A tyrosine sits in the middle of this binding site, on a helix flanked by isoleucines, other tyrosines and charged side chains. It belongs to the target, a RelE/ParE family toxin from a type II toxin-antitoxin system in an unclassified Marinobacterium.

The target: MKTYEINIRPTAELDTRNRYVQIYSESPENAKHWYRELISAIRTLEHLALRCPIAEEDAEFKLGIRHLVAGRYRVIYLTTDDSVEVLDIRHSRHTRRL

The starting design, a 92-residue minibinder: MESLEEKLRKLAEEFAKVLEENGYEVIEVVEFGNGIKQFIIKPKGAPDSDRRPIKNLELFMKSMDLFDAVEKGKISPEEAAEIYKEEVKKLR

Modelled complex:
């Protein structure tokens, strides 16, 4: 079974932390739960990176951009030979340009 | 008598020290108030990179858990600093 190294783009890292801060202002416990569940979902890509479908965002670029649904969020990512790059994390009801 | 905020502020200072002693540079500080801080880091001497290891997010989660545990009196600041040090070593 192939194992992928997981990396995250700086903008996706920042967006994730901003979202954590937003949730934290209402409930620190909810923020921690959400963040832990998100990281756990992203970690599944170490083994399952090629199982997730091509994202609608890939239609124009045709780079093989995939998404993983994690609760109310979609993790937008690319694969290389040995790694995953997390490009963005979006609310699942929204599709936006990268 | 040292207030909780002072304890948390001193803990944040110790976290920054641990990061620097273990080869990291703090490039941004995010303030949560009440002395709680988060650090965005890179290895010392490394160029800025478009790719960061997912472990950076995990360290952030751990640091927030440690602040919470100290805030709630579950562990001492000294215990939290030692736990953080072990977590930072895992990044290397």
């Amino acid at each position: 079974m192939k194992t992928y190294e997981i990396n995250i783009r700086p903008t996706a890292e920042l967006d994730t932390r901003n979202r954590y801060v937003q949730i934290y202002s209402e409930s620190p416990e909810n923020a921690k739960h959400w963040y832990r569940e998100l990281i756990s979902a992203i970690r599944t890509l170490e083994h399952l990176a090629l199982r997730c479908p091509i994202a609608e965002e890939d239609a124009e670029f045709k780079l093989g951009i995939r998404h993983l649904v994690a609760g109310r969020y979609r993790v937008i990512y690319l694969t290389t030979d040995d790694s995953v790059e997390v490009l963005d994390i979006r609310h699942s009801r929204h599709t936006r340009r990268l | 008598m040292e207030s909780l905020e002072e304890k948390l502020r001193k803990l944040a200072e110790e976290f920054a020290k641990v990061l620097e002693e273990n080869g990291y540079e703090v490039i941004e500080v995010v303030e949560f108030g009440n002395g709680i801080k988060q650090f965005i880091i890179k290895p010392k001497g490394a160029p800025d990179s478009d790719r960061r290891p997912i472990k950076n997010l995990e360290l952030f989660m751990k640091s927030m858990d440690l602040f919470d545990a100290v805030e709630k009196g579950k562990i001492s600041p000294e215990e939290a600093a030692e736990i953080y040090k072990e977590e930072v070593k895992k990044l290397r």

All structures and binding outcomes here are model predictions, and experiments might tell a different story.

## Candidate 1: A strand and a loop

When you mutate the binder's phenylalanine 32 to isoleucine, arginine 51 to serine and arginine 52 to isoleucine, predicted affinity rises. Ile32 still lies against target Tyr20 and Tyr24 but lets go of Val21. Ser51 hydrogen-bonds to target Glu85, where the arginine touched Asn7, Ser83 and Glu85. Ile52 keeps a backbone hydrogen bond to target Ile8 but loses the salt bridge to Glu13.

Elsewhere, binder Ile40 settles against target Glu13 and Leu14. No single mutation can take the credit, and all three carry forward.

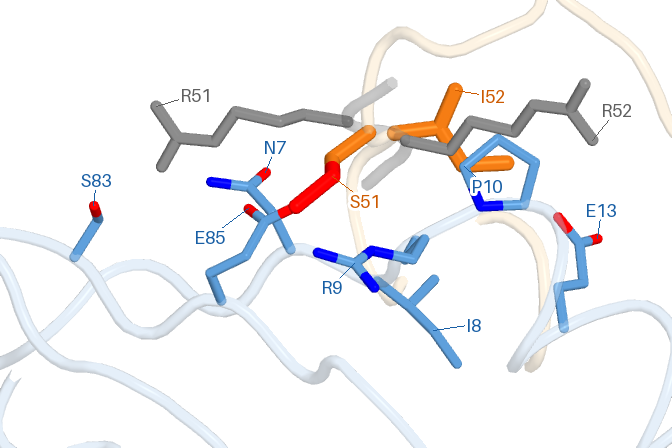
Arginine 51 to serine and arginine 52 to isoleucine near target Ile8, Glu13 and Glu85, with old side chains gray, new ones orange and target residues blue. These views use one predicted model apiece and draw its polar contacts as dashes; the description keeps to bonds found in a majority of the models.

## Candidate 2: Two glutamines

Carrying phenylalanine 39 to glutamine and phenylalanine 60 to glutamine, the binder forms a weaker predicted interaction than the best design so far. Position 39 loses its backbone hydrogen bond to target Arg17. Binder Phe60 nestles among target Arg17, Tyr20 and Tyr35, whereas Gln60 only grazes Glu13 and Tyr35. Lost aromatic packing is a plausible cause, though either mutation could contribute. Neither is kept.

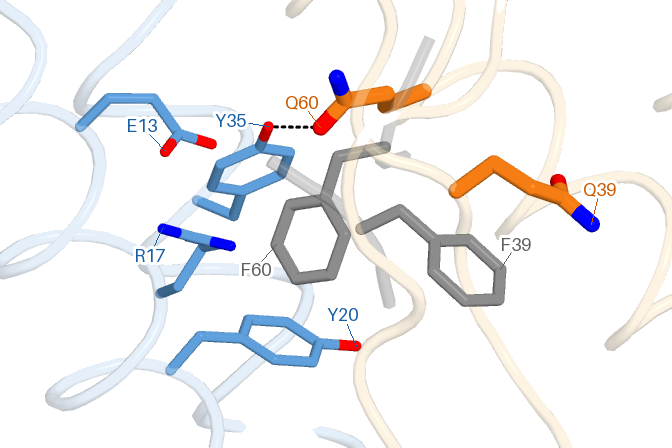
Phenylalanines 39 and 60 to glutamine, with target Arg17, Tyr20 and Tyr35.

## Candidate 3: A hydroxyl in the third helix

For tyrosine 84 to phenylalanine, the prediction is that binding goes up. Neither side chain makes steady contact with the target, so the contacts offer no direct explanation. Binder Ile52 and Ile54 do gain packing against target Glu13 and Ile39, respectively, perhaps through a small adjustment of the fold. Phe84 stays.

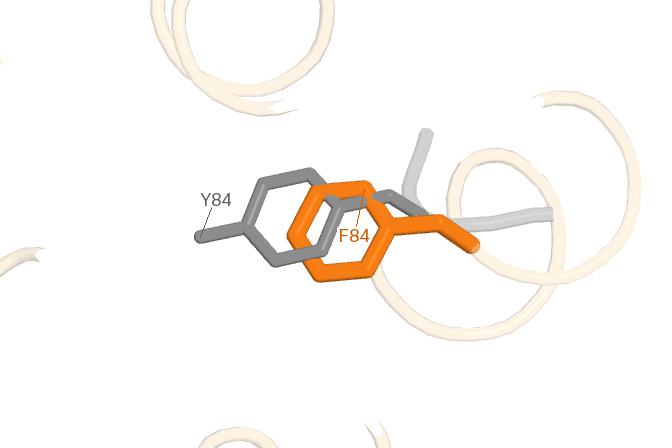
Tyrosine 84 to phenylalanine, with no target residue close enough to draw.

## Candidate 4: Aspartate at position 60

The computed change in binding for phenylalanine 60 to aspartate is a large decrease. Asp60 hydrogen-bonds to target Tyr35 but gives up the ring's packing against Arg17, Tyr20 and Tyr35. One hydrogen bond probably cannot repay that loss plus the cost of partly burying a charge. Phe60 remains.

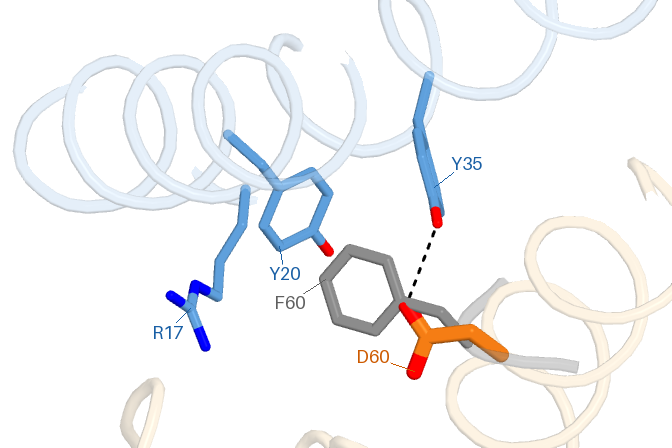
Phenylalanine 60 to aspartate, beside target Arg17, Tyr20 and Tyr35.

## Candidate 5: Alanine at position 58

With glutamate 58 to alanine, the binder likely ranks far below the best design so far. Binder Glu58 does two jobs, resting against target Ile39 and forming a salt bridge with Arg43. Alanine does neither, and its backbone hydrogen bond to target Tyr35 apparently fails to compensate. The mutation is dropped.

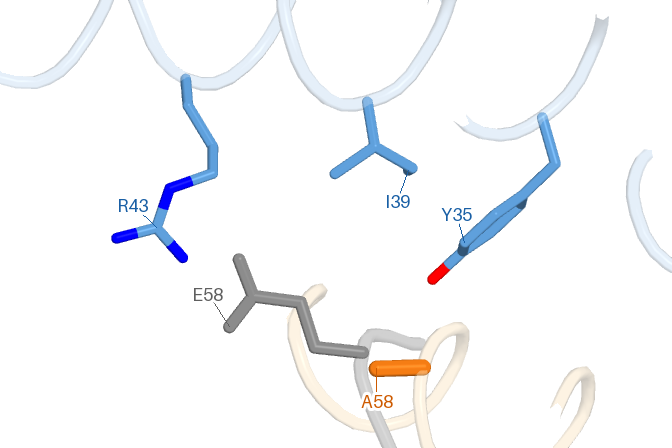
Glutamate 58 to alanine, near target Tyr35, Ile39 and Arg43.

## Candidate 6: Aspartate at position 58

Modelled engagement of the target wanes with glutamate 58 to aspartate. The salt bridge to target Arg43 survives, but the side chain, one carbon shorter, no longer lies against Ile39. The loss is milder than with alanine, suggesting that charge and reach both count. The binder keeps Glu58.

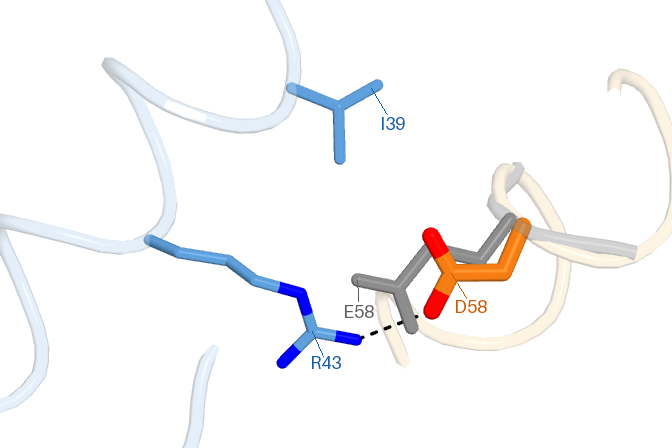
Glutamate 58 to aspartate, with target Ile39 and Arg43.

## Candidate 7: Tryptophan at position 60

When you mutate phenylalanine 60 to tryptophan, predicted affinity falls sharply. Tryptophan touches the same target residues, Arg17, Tyr20 and Tyr35, so the contacts don't explain the drop. The larger ring may fit the space awkwardly. It is not adopted.

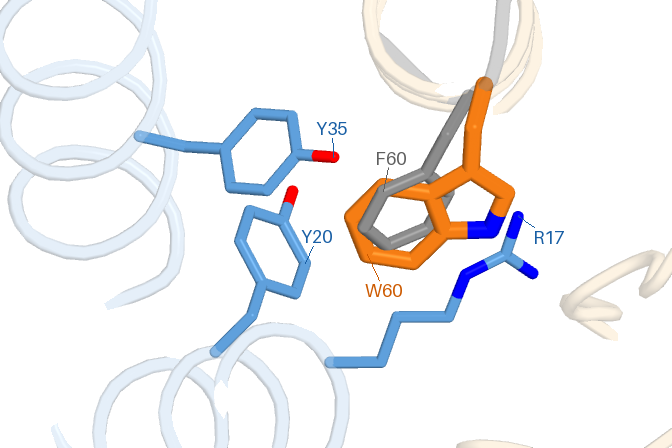
Phenylalanine 60 to tryptophan, among target Arg17, Tyr20 and Tyr35.

## Candidate 8: A tyrosine and two positive charges

Carrying phenylalanine 39 to tyrosine, glutamate 58 to lysine and methionine 61 to arginine, the binder is predicted to interact far more weakly than the best design so far. It cannot be placed reliably on the target, so its new contacts are unknown. Binder Glu58 and Met61 previously faced target Arg43 and Arg36, which makes charge repulsion a reasonable guess, but the mutations are not tested separately. All three are discarded.

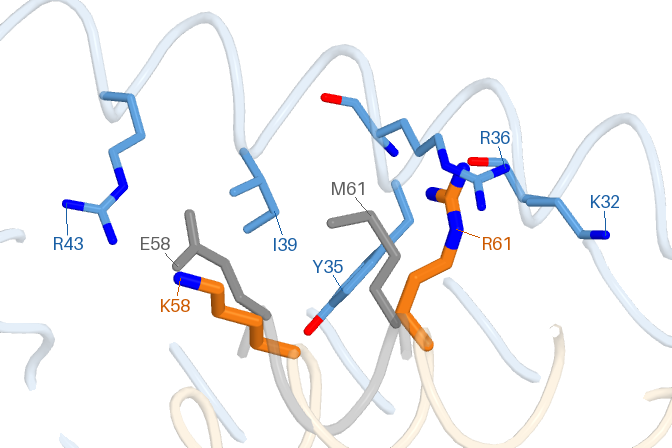
Glutamate 58 to lysine and methionine 61 to arginine, laid onto the earlier design's pose near target Arg36, Ile39 and Arg43.

## Candidate 9: A proline and a phenylalanine

The call for phenylalanine 39 to proline with leucine 57 to phenylalanine is that predicted binding goes far down. Pro39 makes a backbone hydrogen bond to target Arg17, which the old residue only brushed. Phe57 keeps leucine's contacts with target Ile8, Glu13, Tyr35 and Ile39 and adds Thr16, while binder Ile54 loses target Ile39. The ring may crowd its neighbors, and proline may strain the binder's strand. Neither carries forward.

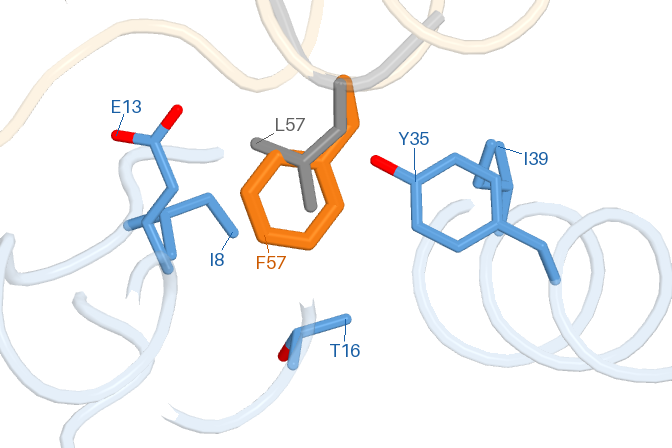
Leucine 57 to phenylalanine, among target Ile8, Glu13, Thr16, Tyr35 and Ile39.

## Candidate 10: Reversing a charge

For aspartate 68 to arginine, computed binding shows a large decrease. The salt bridge to target Lys32 gives way to one with Glu29, plus packing against Pro28, and binder Ile54 again loses target Ile39. That trade doesn't obviously explain so large a drop, although a positive charge near target Lys32 may be unfavorable. Asp68 stays in the binder.

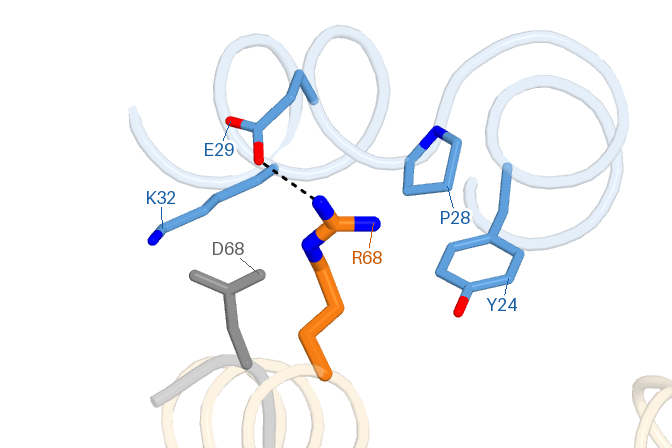
Aspartate 68 to arginine, near target Pro28, Glu29 and Lys32.

## Candidate 11: Glutamate at position 32

With isoleucine 32 to glutamate, the binder is expected to rank far below the best design so far. Isoleucine leans on target Tyr24, while glutamate finds no lasting partner. This aromatic patch probably prefers a nonpolar neighbor to a charge that favors water. Ile32 is retained.

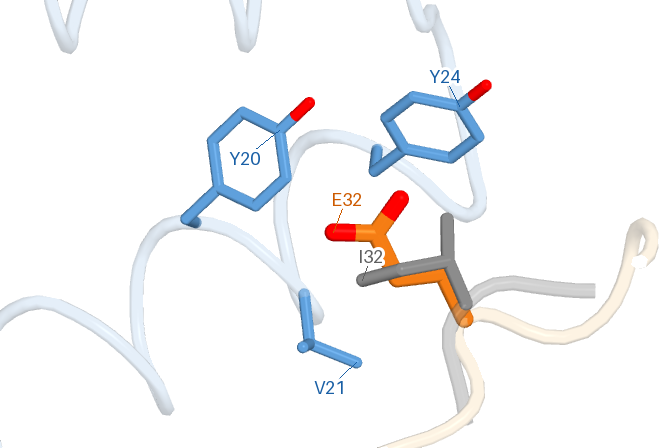
Isoleucine 32 to glutamate, beside target Tyr20, Val21 and Tyr24.

## Candidate 12: Positions 32, 57 and 58

Modelled engagement drops steeply with isoleucine 32 to valine, leucine 57 to tyrosine and glutamate 58 to isoleucine. No dependable bound arrangement emerges. The mutations shorten the side chain facing target Tyr24, add bulk beside Tyr35 and remove the charge paired with Arg43. Any of these could contribute, and none is kept.

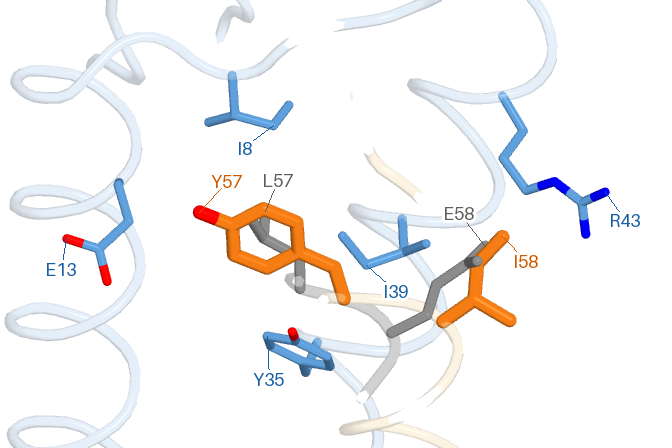
Leucine 57 to tyrosine and glutamate 58 to isoleucine, with target Ile8, Tyr35, Ile39 and Arg43.

## Candidate 13: An arginine and a phenylalanine

When you mutate the binder's glutamate 20 to arginine and leucine 57 to phenylalanine, predicted affinity falls. Position 20 has no steady target contact before or after. Phe57 again reaches target Thr16, this time losing the backbone hydrogen bond to Tyr35, and binder Ile54 slips off target Ile39. Both mutations are dropped. Every candidate with a ring at 57 has fared worse, hinting that leucine fits better, though each carries other mutations too.

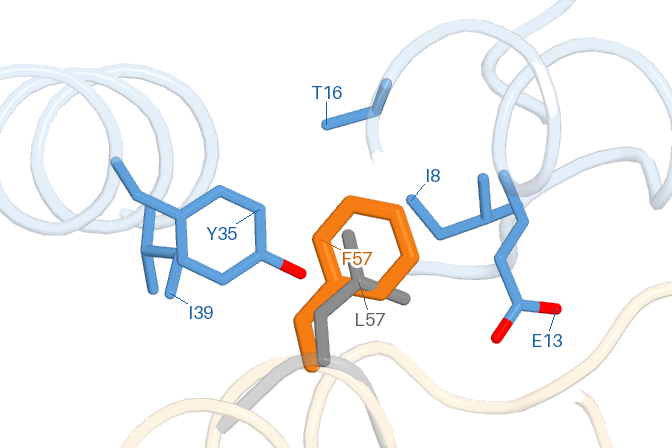
Leucine 57 to phenylalanine, near target Ile8, Thr16, Tyr35 and Ile39.

## Candidate 14: Replacing two isoleucines

Carrying isoleucine 40 to threonine and isoleucine 54 to glutamate, the binder forms a far weaker predicted interaction than the best design so far. Thr40 gives up target Leu14 and only skims Arg17. Binder Ile54 lies against target Ile6, Ile39, Ile42 and Arg43 and hydrogen-bonds to the Ile6 backbone, but Glu54 hardly reaches Ile6.

The whole binder shifts, losing its hydrogen bonds to target Ile8 and Glu85. Polar side chains probably suit these greasy surfaces poorly, though the two effects cannot be separated. Both isoleucines stay.

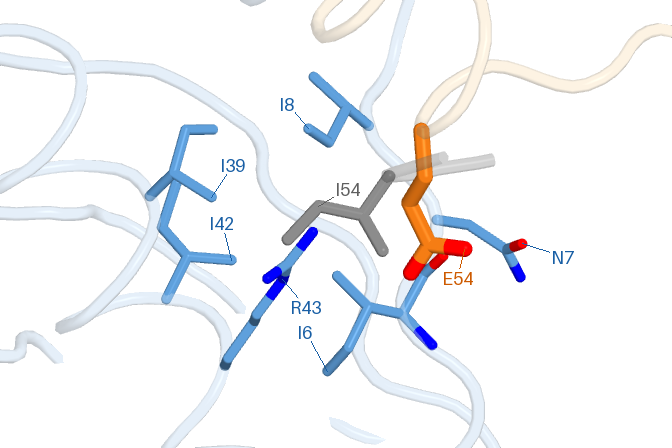
Isoleucine 54 to glutamate, with target Ile6, Ile39, Ile42 and Arg43.

## Candidate 15: Positions 52 and 61

For isoleucine 52 to arginine with methionine 61 to glutamine, the prediction is that binding goes up. Arg52, the original residue, keeps isoleucine's backbone hydrogen bond to target Ile8 and its packing against Pro10 and Glu13, and restores the Glu13 salt bridge. Gln61 rests against target Tyr35 and Arg36, as methionine did. Both mutations carry forward.

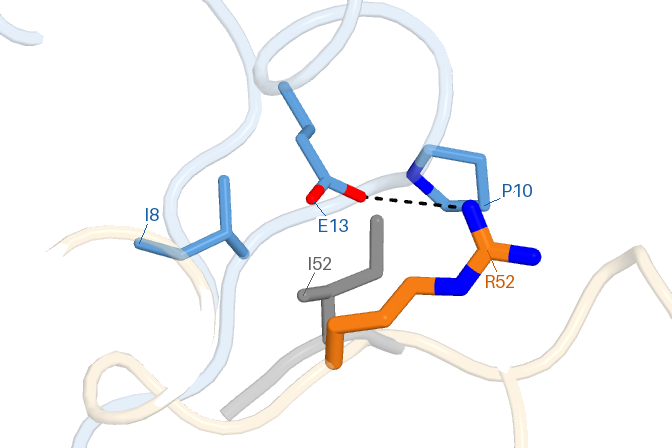
Isoleucine 52 to arginine, beside target Ile8, Pro10 and Glu13.

## Candidate 16: Position 52 alone

The computed change in binding for arginine 52 to isoleucine is a decrease. The backbone hydrogen bond to target Ile8 holds, but the Glu13 salt bridge and the Pro10 contact disappear. This isolates the benefit of binder Arg52, which is kept, and suggests that the first candidate improved despite losing it.

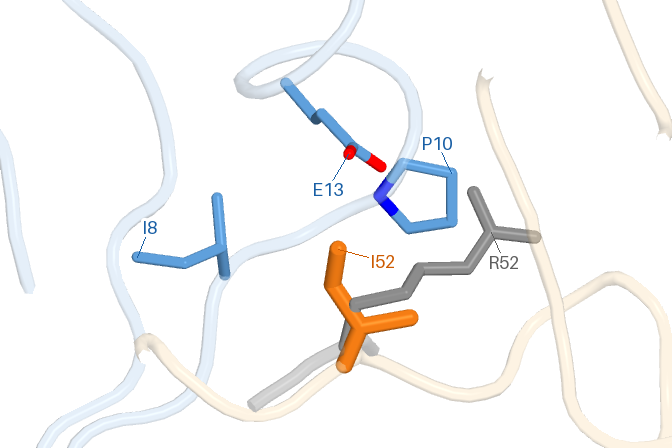
Arginine 52 to isoleucine, beside target Ile8, Pro10 and Glu13.

## What this target wants

Candidate 15 is the best overall, predicted to bind far better than the start and with a confidently modelled interface. Its net mutations are phenylalanine 32 to isoleucine, arginine 51 to serine, methionine 61 to glutamine and tyrosine 84 to phenylalanine.

Its sequence: MESLEEKLRKLAEEFAKVLEENGYEVIEVVEIGNGIKQFIIKPKGAPDSDSRPIKNLELFQKSMDLFDAVEKGKISPEEAAEIFKEEVKKLR

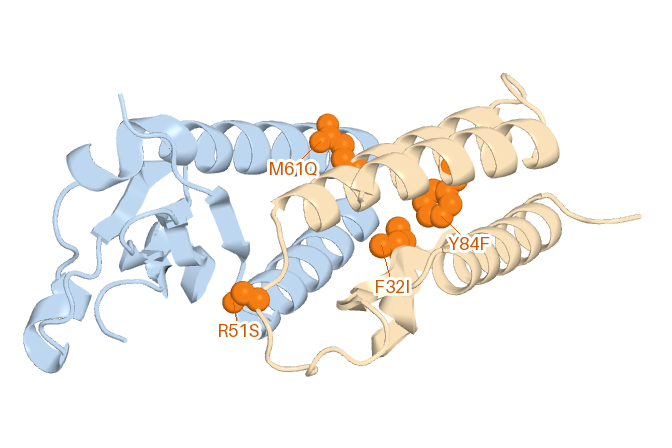
The final complex, with the target pale blue, the binder pale orange and side chains that differ from the start as orange spheres.

The predictions favor a closely fitted nonpolar core on the binder's second helix: Ile54 against target Ile6 and Ile42, Leu57 against target Ile8, Tyr35 and Ile39, and Phe60 among target Arg17, Tyr20 and Tyr35. Binder Ile32 and Ile40 extend that surface to target Tyr24 and Leu14, and backbone hydrogen bonds from positions 52 and 54 hold the target's strand.

Around the core, they favor long, complementary charges, with binder Arg52 meeting target Glu13 and binder Glu58 meeting target Arg43. Away from the interface, they prefer phenylalanine to tyrosine at 84.

In the binder, the predictions argue against polar or larger residues at 60, shorter ones at 58, glutamate at 32 and arginine at 68. Less certainly, because these mutations come in groups, they also discourage rings at 57, polar residues at 40 and 54, and positive charges at 58 and 61.